Scientist: The target is the SEC13 homolog of jawed vertebrates, possibly just one domain, and the site is mostly a face of beta strands.

The target sequence is: CIAVTNTLSHDAQMDYYGTRLATCSSDRSVKIFDVKNGGQILVADLRGHEGPVWQVGWAHPMYGNMVASCSYDRKVIIWKEENGTWDKMYEYTGHDSSGTEVGHSAP

The starting minibinder is: ESMRAMFERIKAEAGGNSREMMAGMMKYLAVQFARAQQIEDPEERRRFMQEAEDVAREMEREFDRMAAAEQ

Computed backbone of the complex, before any changes:
Amino acid sequence: CIAVTNTLSHDAQMDYYGTRLATCSSDRSVKIFDVKNGGQILVADLRGHEGPVWQVGWAHPMYGNMVASCSYDRKVIIWKEENGTWDKMYEYTGHDSSGTEVGHSAP
Amino acid sequence: ESMRAMFERIKAEAGGNSREMMAGMMKYLAVQFARAQQIEDPEERRRFMQEAEDVAREMEREFDRMAAAEQ
């Protein structure tokens, strides 16, 4: 049972080895925890989304330690851990309703 | 599996559920990015990702249709 630090979490996914937990939240964060001995230690707080983050997912470990996240802002971000740090490696930004509207008007 | 085949599978597995469609699109992008990193030729890699993004925009349109139907 995961009693996490944020009551607004929308998704929580264990990695393939059962040693890391990725969460996402209405506070626009993706958080990575080390899971050990019945506890969770926050090891990364990934910021880049401009709206609630609805889902996260781990990539297959053959590609390294990668996490994908998606949010209300139509953004999908791919994060990768290298040498103990997490970096945004790729960002997809969706613009469906208007070709000239770059910013967002939150509905 | 080709990008089109993945799209069709993801759409089918979502079953009209917009949340599942977005989850599928997210994983699709992660897979295509990972595959792109294994392409040696930088020009081919860039072209591969641009194609992946074109399909992702179609997935996003399907997500919008599903979300509208759910309101």
């Amino acid at each position: 049972c995961i009693a996490v630090t944020n009551t607004l979490s929308h998704d929580a996914q264990m990695d393939y080895y059962g040693t890391r937990l990725a969460t996402c939240s209405s506070d626009r964060s993706v958080k990575i925890f080390d899971v050990k001995n019945g506890g969770q230690i926050l090891v990364a707080d990934l910021r880049g989304h401009e709206g609630p983050v609805w889902q996260v997912g781990w990539a297959h470990p053959m590609y390294g330690n990668m996490v994908a996240s998606c949010s209300y802002d139509r953004k999908v971000i791919i994060w990768k851990e290298e040498n103990g740090t997490w970096d945004k490696m790729y960002e997809y930004t969706g613009h469906d309703s208007s070709g000239t509207e770059v910013g967002h008007s939150a509905p | 599996e080709s990008m089109r085949a993945m799209f069709e599978r993801i759409k089918a597995e979502a079953g009209g559920n917009s949340r599942e469609m977005m989850a599928g699109m997210m994983k699709y992008l992660a897979v295509q990015f990972a595959r792109a990193q294994q392409i040696e030729d930088p020009e081919e890699r860039r072209r591969f990702m641009q194609e992946a993004e074109d399909v992702a925009r179609e997935m996003e349109r399907e997500f919008d249709r599903m979300a509208a139907a759910e309101q």

How do they meet?

Colleague: The binder's second helix lays Met22, Met26, Leu29 and Phe33 across the strands, while its third meets target Arg74, Tyr90 and Tyr92. All structures and outcomes here are computed, not measured. Each design edits the best so far, called the reference, and is compared with it.

Scientist: Could Ala30→Leu cost the binder some of its grip?

Colleague: No, the predicted grip tightens, and this becomes the reference. On the second helix, alanine only grazes target Met66, Ala68 and Ile78. Leucine settles against target Ala59, Ala68 and Ile78, probably filling hydrophobic space that a methyl group leaves empty.

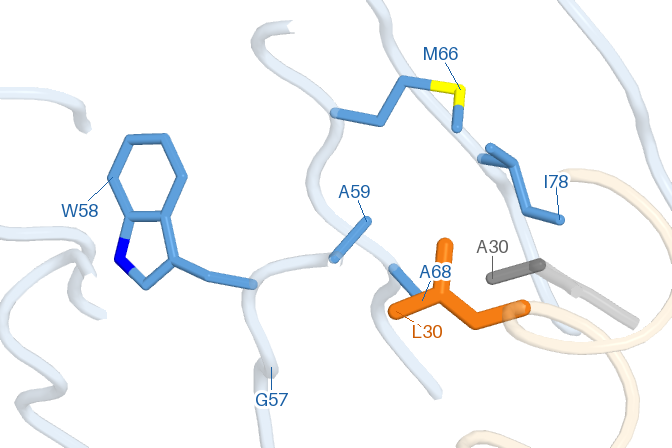
Ala30→Leu near target Ala59, Ala68 and Ile78, with the old side chain gray, the new one orange and target residues blue. Dashes in these pictures mark polar contacts in a single prediction; a bond that most other predictions lack is treated as absent in the text.

Scientist: Give a verdict on Lys27→Gln: tighter, looser or the same?

Colleague: About the same, as modelled. Neither side chain makes lasting contact with the target from this second-helix position, so the reference keeps lysine.

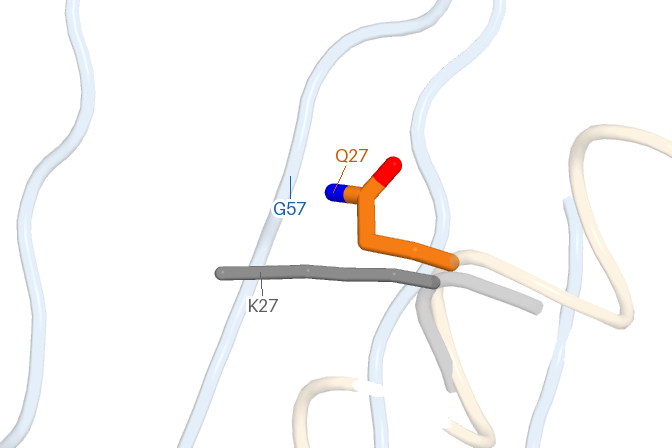
Lys27→Gln, shown with target Gly57.

Scientist: Would you expect Glu53→Trp to destabilise the complex?

Colleague: Yes, severely, the prediction says. This third-helix glutamate hydrogen-bonds to target Tyr90. Tryptophan touches Tyr90 and reaches target Tyr92, Gly99 and Thr100, but loses the bond, and the wider contact apparently cannot compensate.

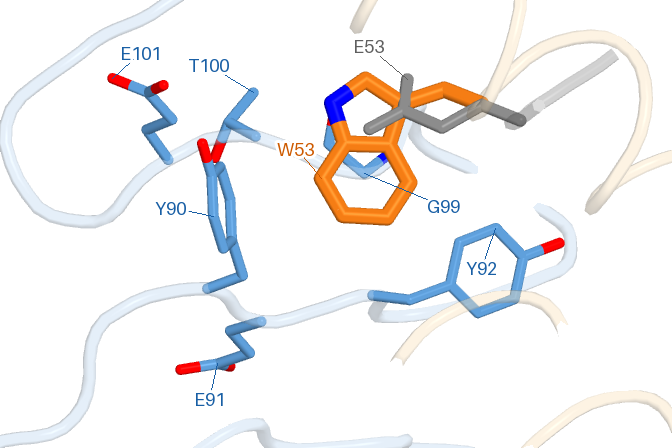
Glu53→Trp with target Tyr90, Tyr92, Gly99 and Thr100.

Scientist: What's the binding verdict on Met25→Leu?

Colleague: Indifferent: no real change is predicted. Methionine reaches from the second helix to target Tyr92 and leucine does not, so that contact seems dispensable. The reference keeps methionine.

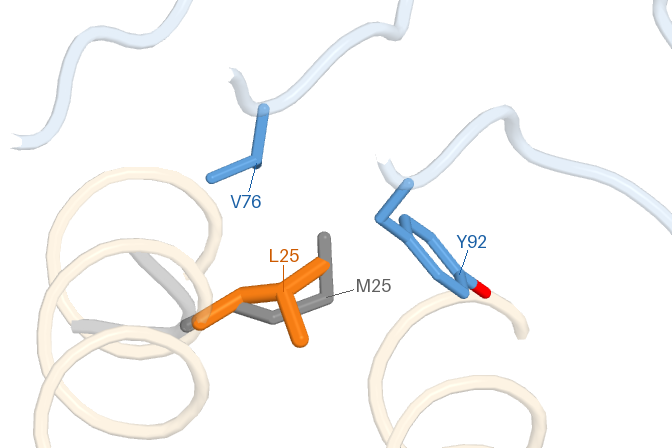
Met25→Leu with target Val76 and Tyr92.

Scientist: Could Arg19→Ala loosen the binder's hold?

Colleague: No, the modelled hold stays much as before. On the second helix, arginine leans on target Trp54 and hydrogen-bonds to target Tyr72. Alanine gives up both at little apparent cost, but offers no gain, so arginine stays.

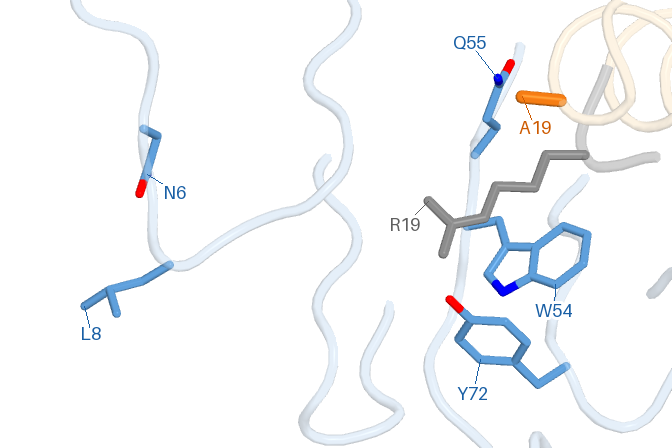
Arg19→Ala with target Trp54, Gln55 and Tyr72.

Scientist: Is binding tighter, looser or the same with Met49→Asn?

Colleague: Looser, by prediction. This third-helix methionine rests against target Tyr90. The shorter, polar asparagine loses that contact, suggesting that the aromatic ring is better served by a long nonpolar neighbour.

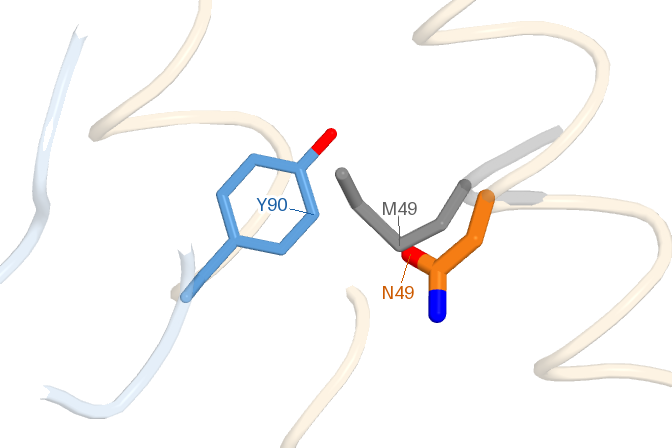
Met49→Asn with target Tyr90.

Scientist: Would Phe63→His destabilise the complex?

Colleague: No, it is predicted to be stabilised, and this becomes the reference. Phenylalanine on the third helix touches target Arg74, whereas histidine has no persistent partner. Elsewhere, binder Ala23 gains a backbone hydrogen bond to target Gln55 and binder Glu53 meets target Tyr92, while contacts with target Val76 and Tyr63 are lost. These mixed shifts don't clearly explain the gain.

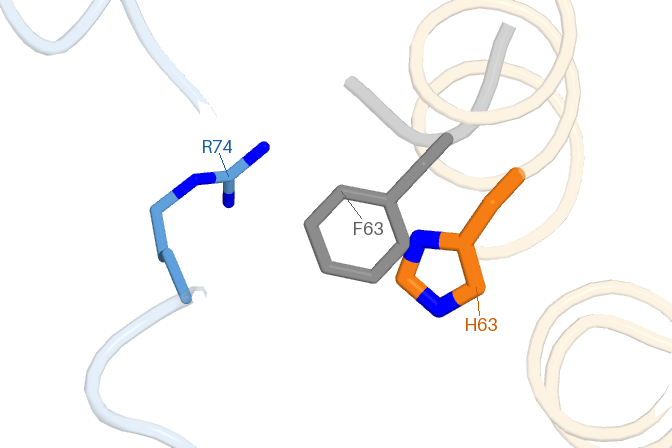
Phe63→His with target Arg74.

Scientist: What's the verdict on Ala56→Asp?

Colleague: Unfavorable: much weaker predicted binding. This third-helix alanine sits against target Tyr92. Aspartate keeps the contact and adds a hydrogen bond to it, but burying a charge beside the ring may cost more than the bond returns.

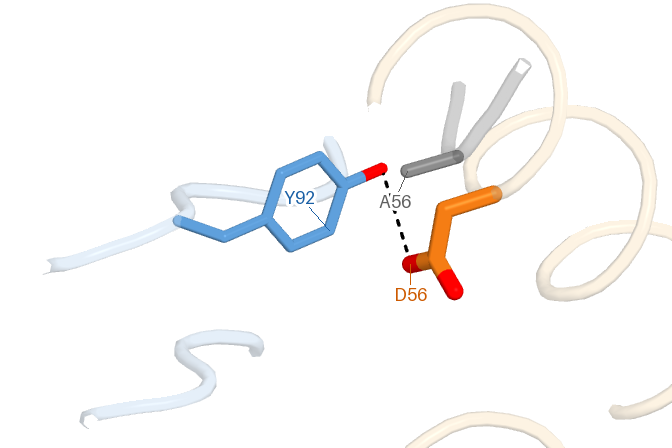
Ala56→Asp beside target Tyr92.

Scientist: Could Arg19→Leu cost some grip?

Colleague: No, the computed grip is about the same, and the reference stands. Binder Arg19 now makes a backbone hydrogen bond with target Gln55, which leucine retains. Together with the alanine result, this suggests the side chain matters little.

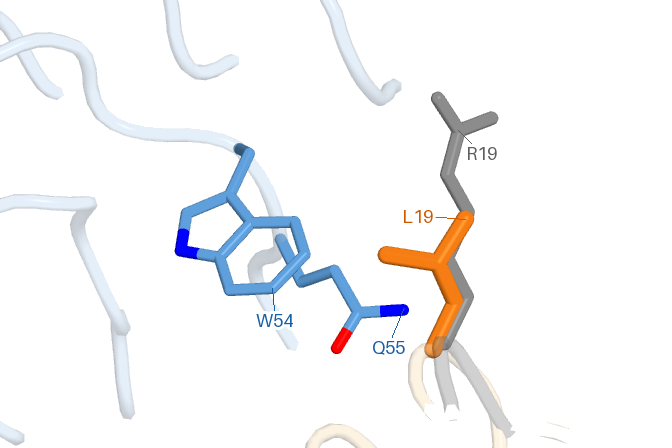
Arg19→Leu with target Trp54 and Gln55.

Scientist: Your verdict on Leu30→Asn: tighter, looser or the same?

Colleague: Far looser in the prediction. Asparagine still touches target Ala59 and Ala68, but loses leucine's contacts with target Trp58 and Ile78. A polar amide probably gives up water here with little in return.

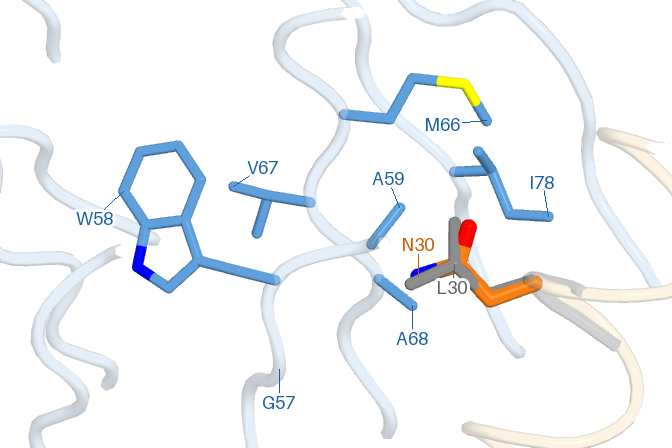
Leu30→Asn among target Trp58, Ala59, Ala68 and Ile78.

Scientist: Would you expect Gln37→Glu to make the complex less stable?

Colleague: No, greater stability is predicted, and this becomes the reference. Glutamine on the second helix has no regular target partner. Glutamate, similar in shape but negatively charged, forms a salt bridge with target Lys80, the likely source of the gain.

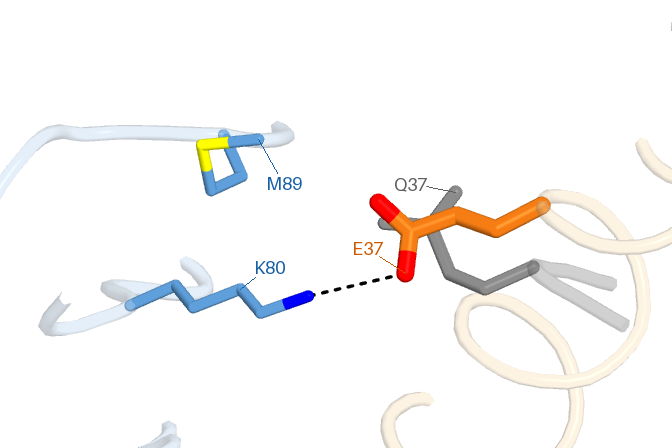
Gln37→Glu with target Lys80 and Met89.

Scientist: How does binding fare with Met22→Leu?

Colleague: Unfavorably: it is predicted to weaken. Methionine lies against target Gln55 and Cys70; leucine keeps Cys70 but trades Gln55 for target Trp54. Binder Arg19 also loses its hold on Gln55, and binder Met25 leaves target Tyr92. The flexible, unbranched methionine may simply fit better.

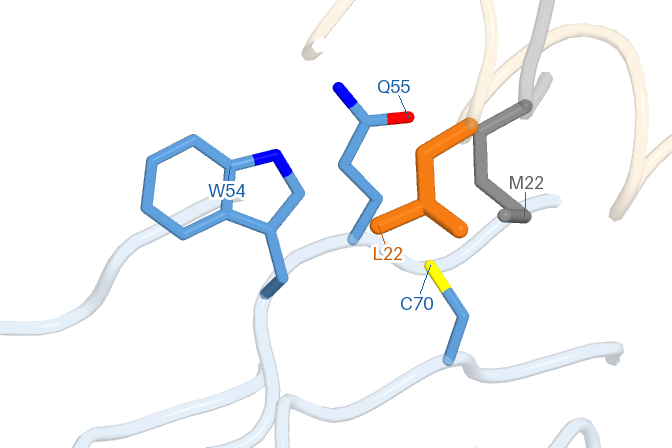
Met22→Leu with target Trp54, Gln55 and Cys70.

Scientist: Could Leu30→Trp weaken the grip?

Colleague: Yes, the modelled grip loosens greatly. In this reference, leucine contacts target Ala59, Met66, Ala68 and Ile78. Tryptophan drops Met66 and adds target Trp58 and Tyr63, but its double ring is probably too bulky to sit comfortably.

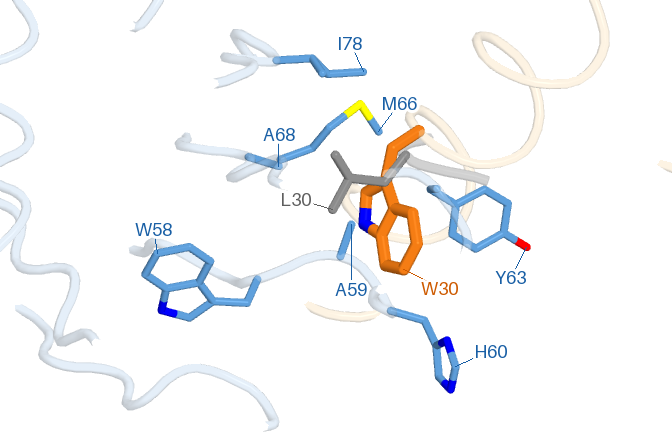
Leu30→Trp among target Trp58, Tyr63, Met66 and Ile78.

Scientist: Tighter, looser or the same for Glu53→Gln?

Colleague: Much looser, as computed. Glutamine keeps the hydrogen bond to target Tyr90 but no longer nestles against it. So a hydrogen bond alone seems insufficient; the carboxylate's charge or geometry may matter, though the contacts don't explain so large a loss.

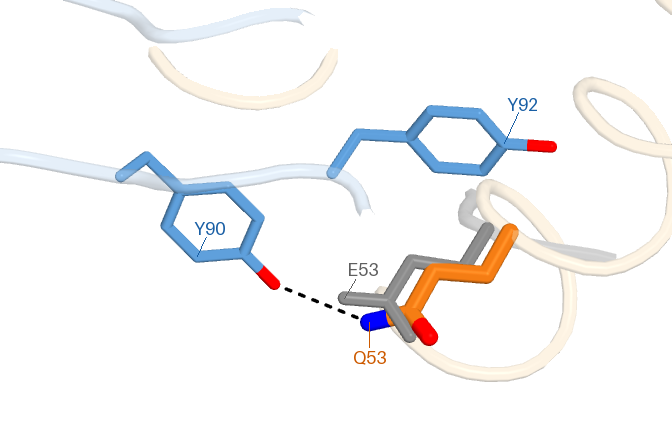
Glu53→Gln with target Tyr90 and Tyr92.

Scientist: Should Glu37→Asp destabilise the complex?

Colleague: Yes, lower stability is expected. Both acids form the salt bridge with target Lys80, though the shorter aspartate may do so with poorer geometry. Binder Arg19 also loses some contact with target Gln55.

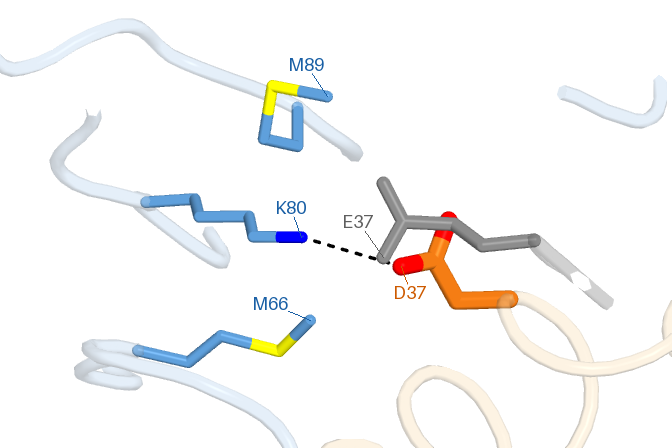
Glu37→Asp with target Met66, Lys80 and Met89.

Scientist: What's the binding verdict on Glu53→Pro?

Colleague: Unfavorable: predicted binding is far weaker. Proline touches target Tyr92 but abandons target Tyr90, hydrogen bond included. Lacking a backbone amide hydrogen, it may also disturb the helix. New contacts elsewhere with target Trp54 and Tyr92 don't rescue it.

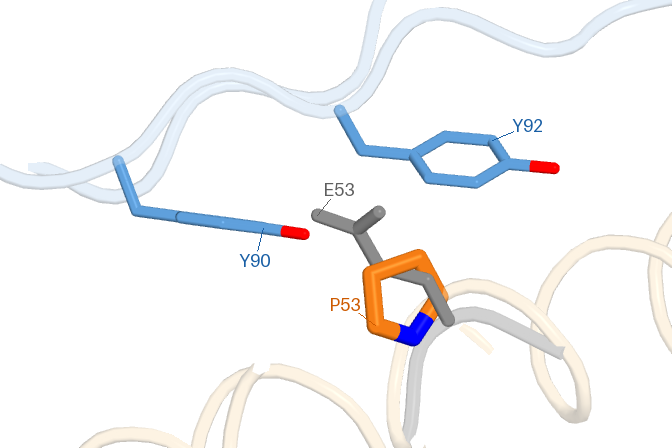
Glu53→Pro with target Tyr90 and Tyr92.

Scientist: Could Leu30→Phe cost the binder some of its hold?

Colleague: No, the predicted hold is about the same, so leucine stays. Phenylalanine keeps leucine's partners and adds target Gly57, Trp58 and Val67, but the salt bridge between binder Glu37 and target Lys80 disappears. The gains and the loss may cancel.

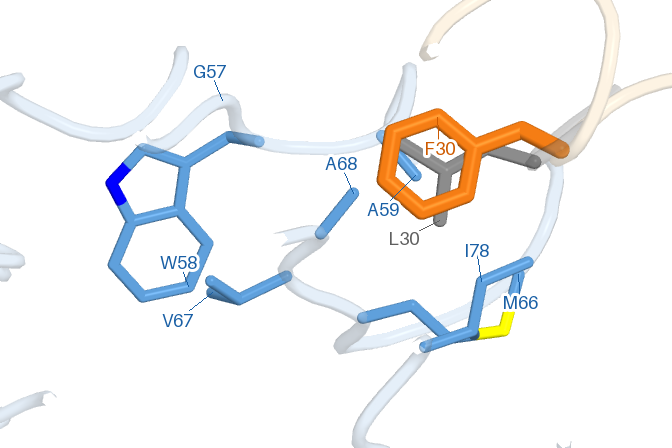
Leu30→Phe among target Gly57, Trp58, Val67 and Ile78.

Scientist: Which design is best overall?

Colleague: The one carrying Ala30→Leu/Gln37→Glu/Phe63→His. It is predicted to bind far better than the start, with a confidently modelled interface.

Its sequence is: ESMRAMFERIKAEAGGNSREMMAGMMKYLLVQFARAEQIEDPEERRRFMQEAEDVAREMEREHDRMAAAEQ

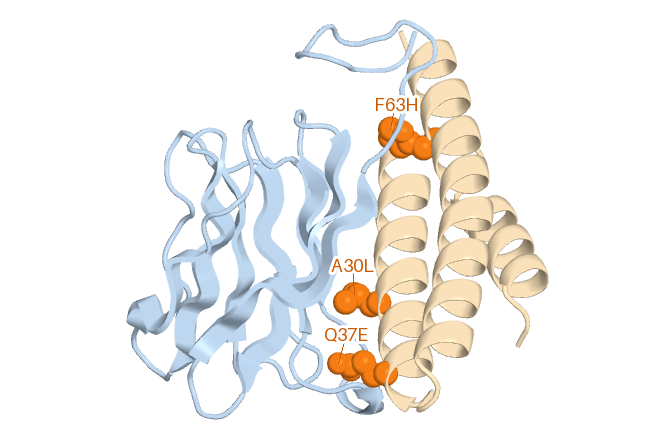
The whole final complex, with the target pale blue, the binder pale orange and the side chains of Ala30→Leu/Gln37→Glu/Phe63→His as orange spheres.

Scientist: So what does this target want from a binder?

Colleague: The predictions favor a nonpolar second-helix face against the strands, with methionine at binder position 22 and leucine at 30, where phenylalanine does about as well. Binder Met26, Leu29 and Phe33 complete that face, and binder Glu60 pairs with target Arg74, though no edit tests these.

Around target Tyr90 and Tyr92, they favor binder Met49, a small Ala56 and especially Glu53. They also favor glutamate at 37, facing target Lys80, and, for unclear reasons, histidine over phenylalanine at 63. Binder positions 19, 25 and 27 tolerate the edits tried.

In the binder, the predictions argue against alanine, asparagine or tryptophan at 30, leucine at 22, asparagine at 49, aspartate at 37 or 56, and replacing Glu53, even with glutamine.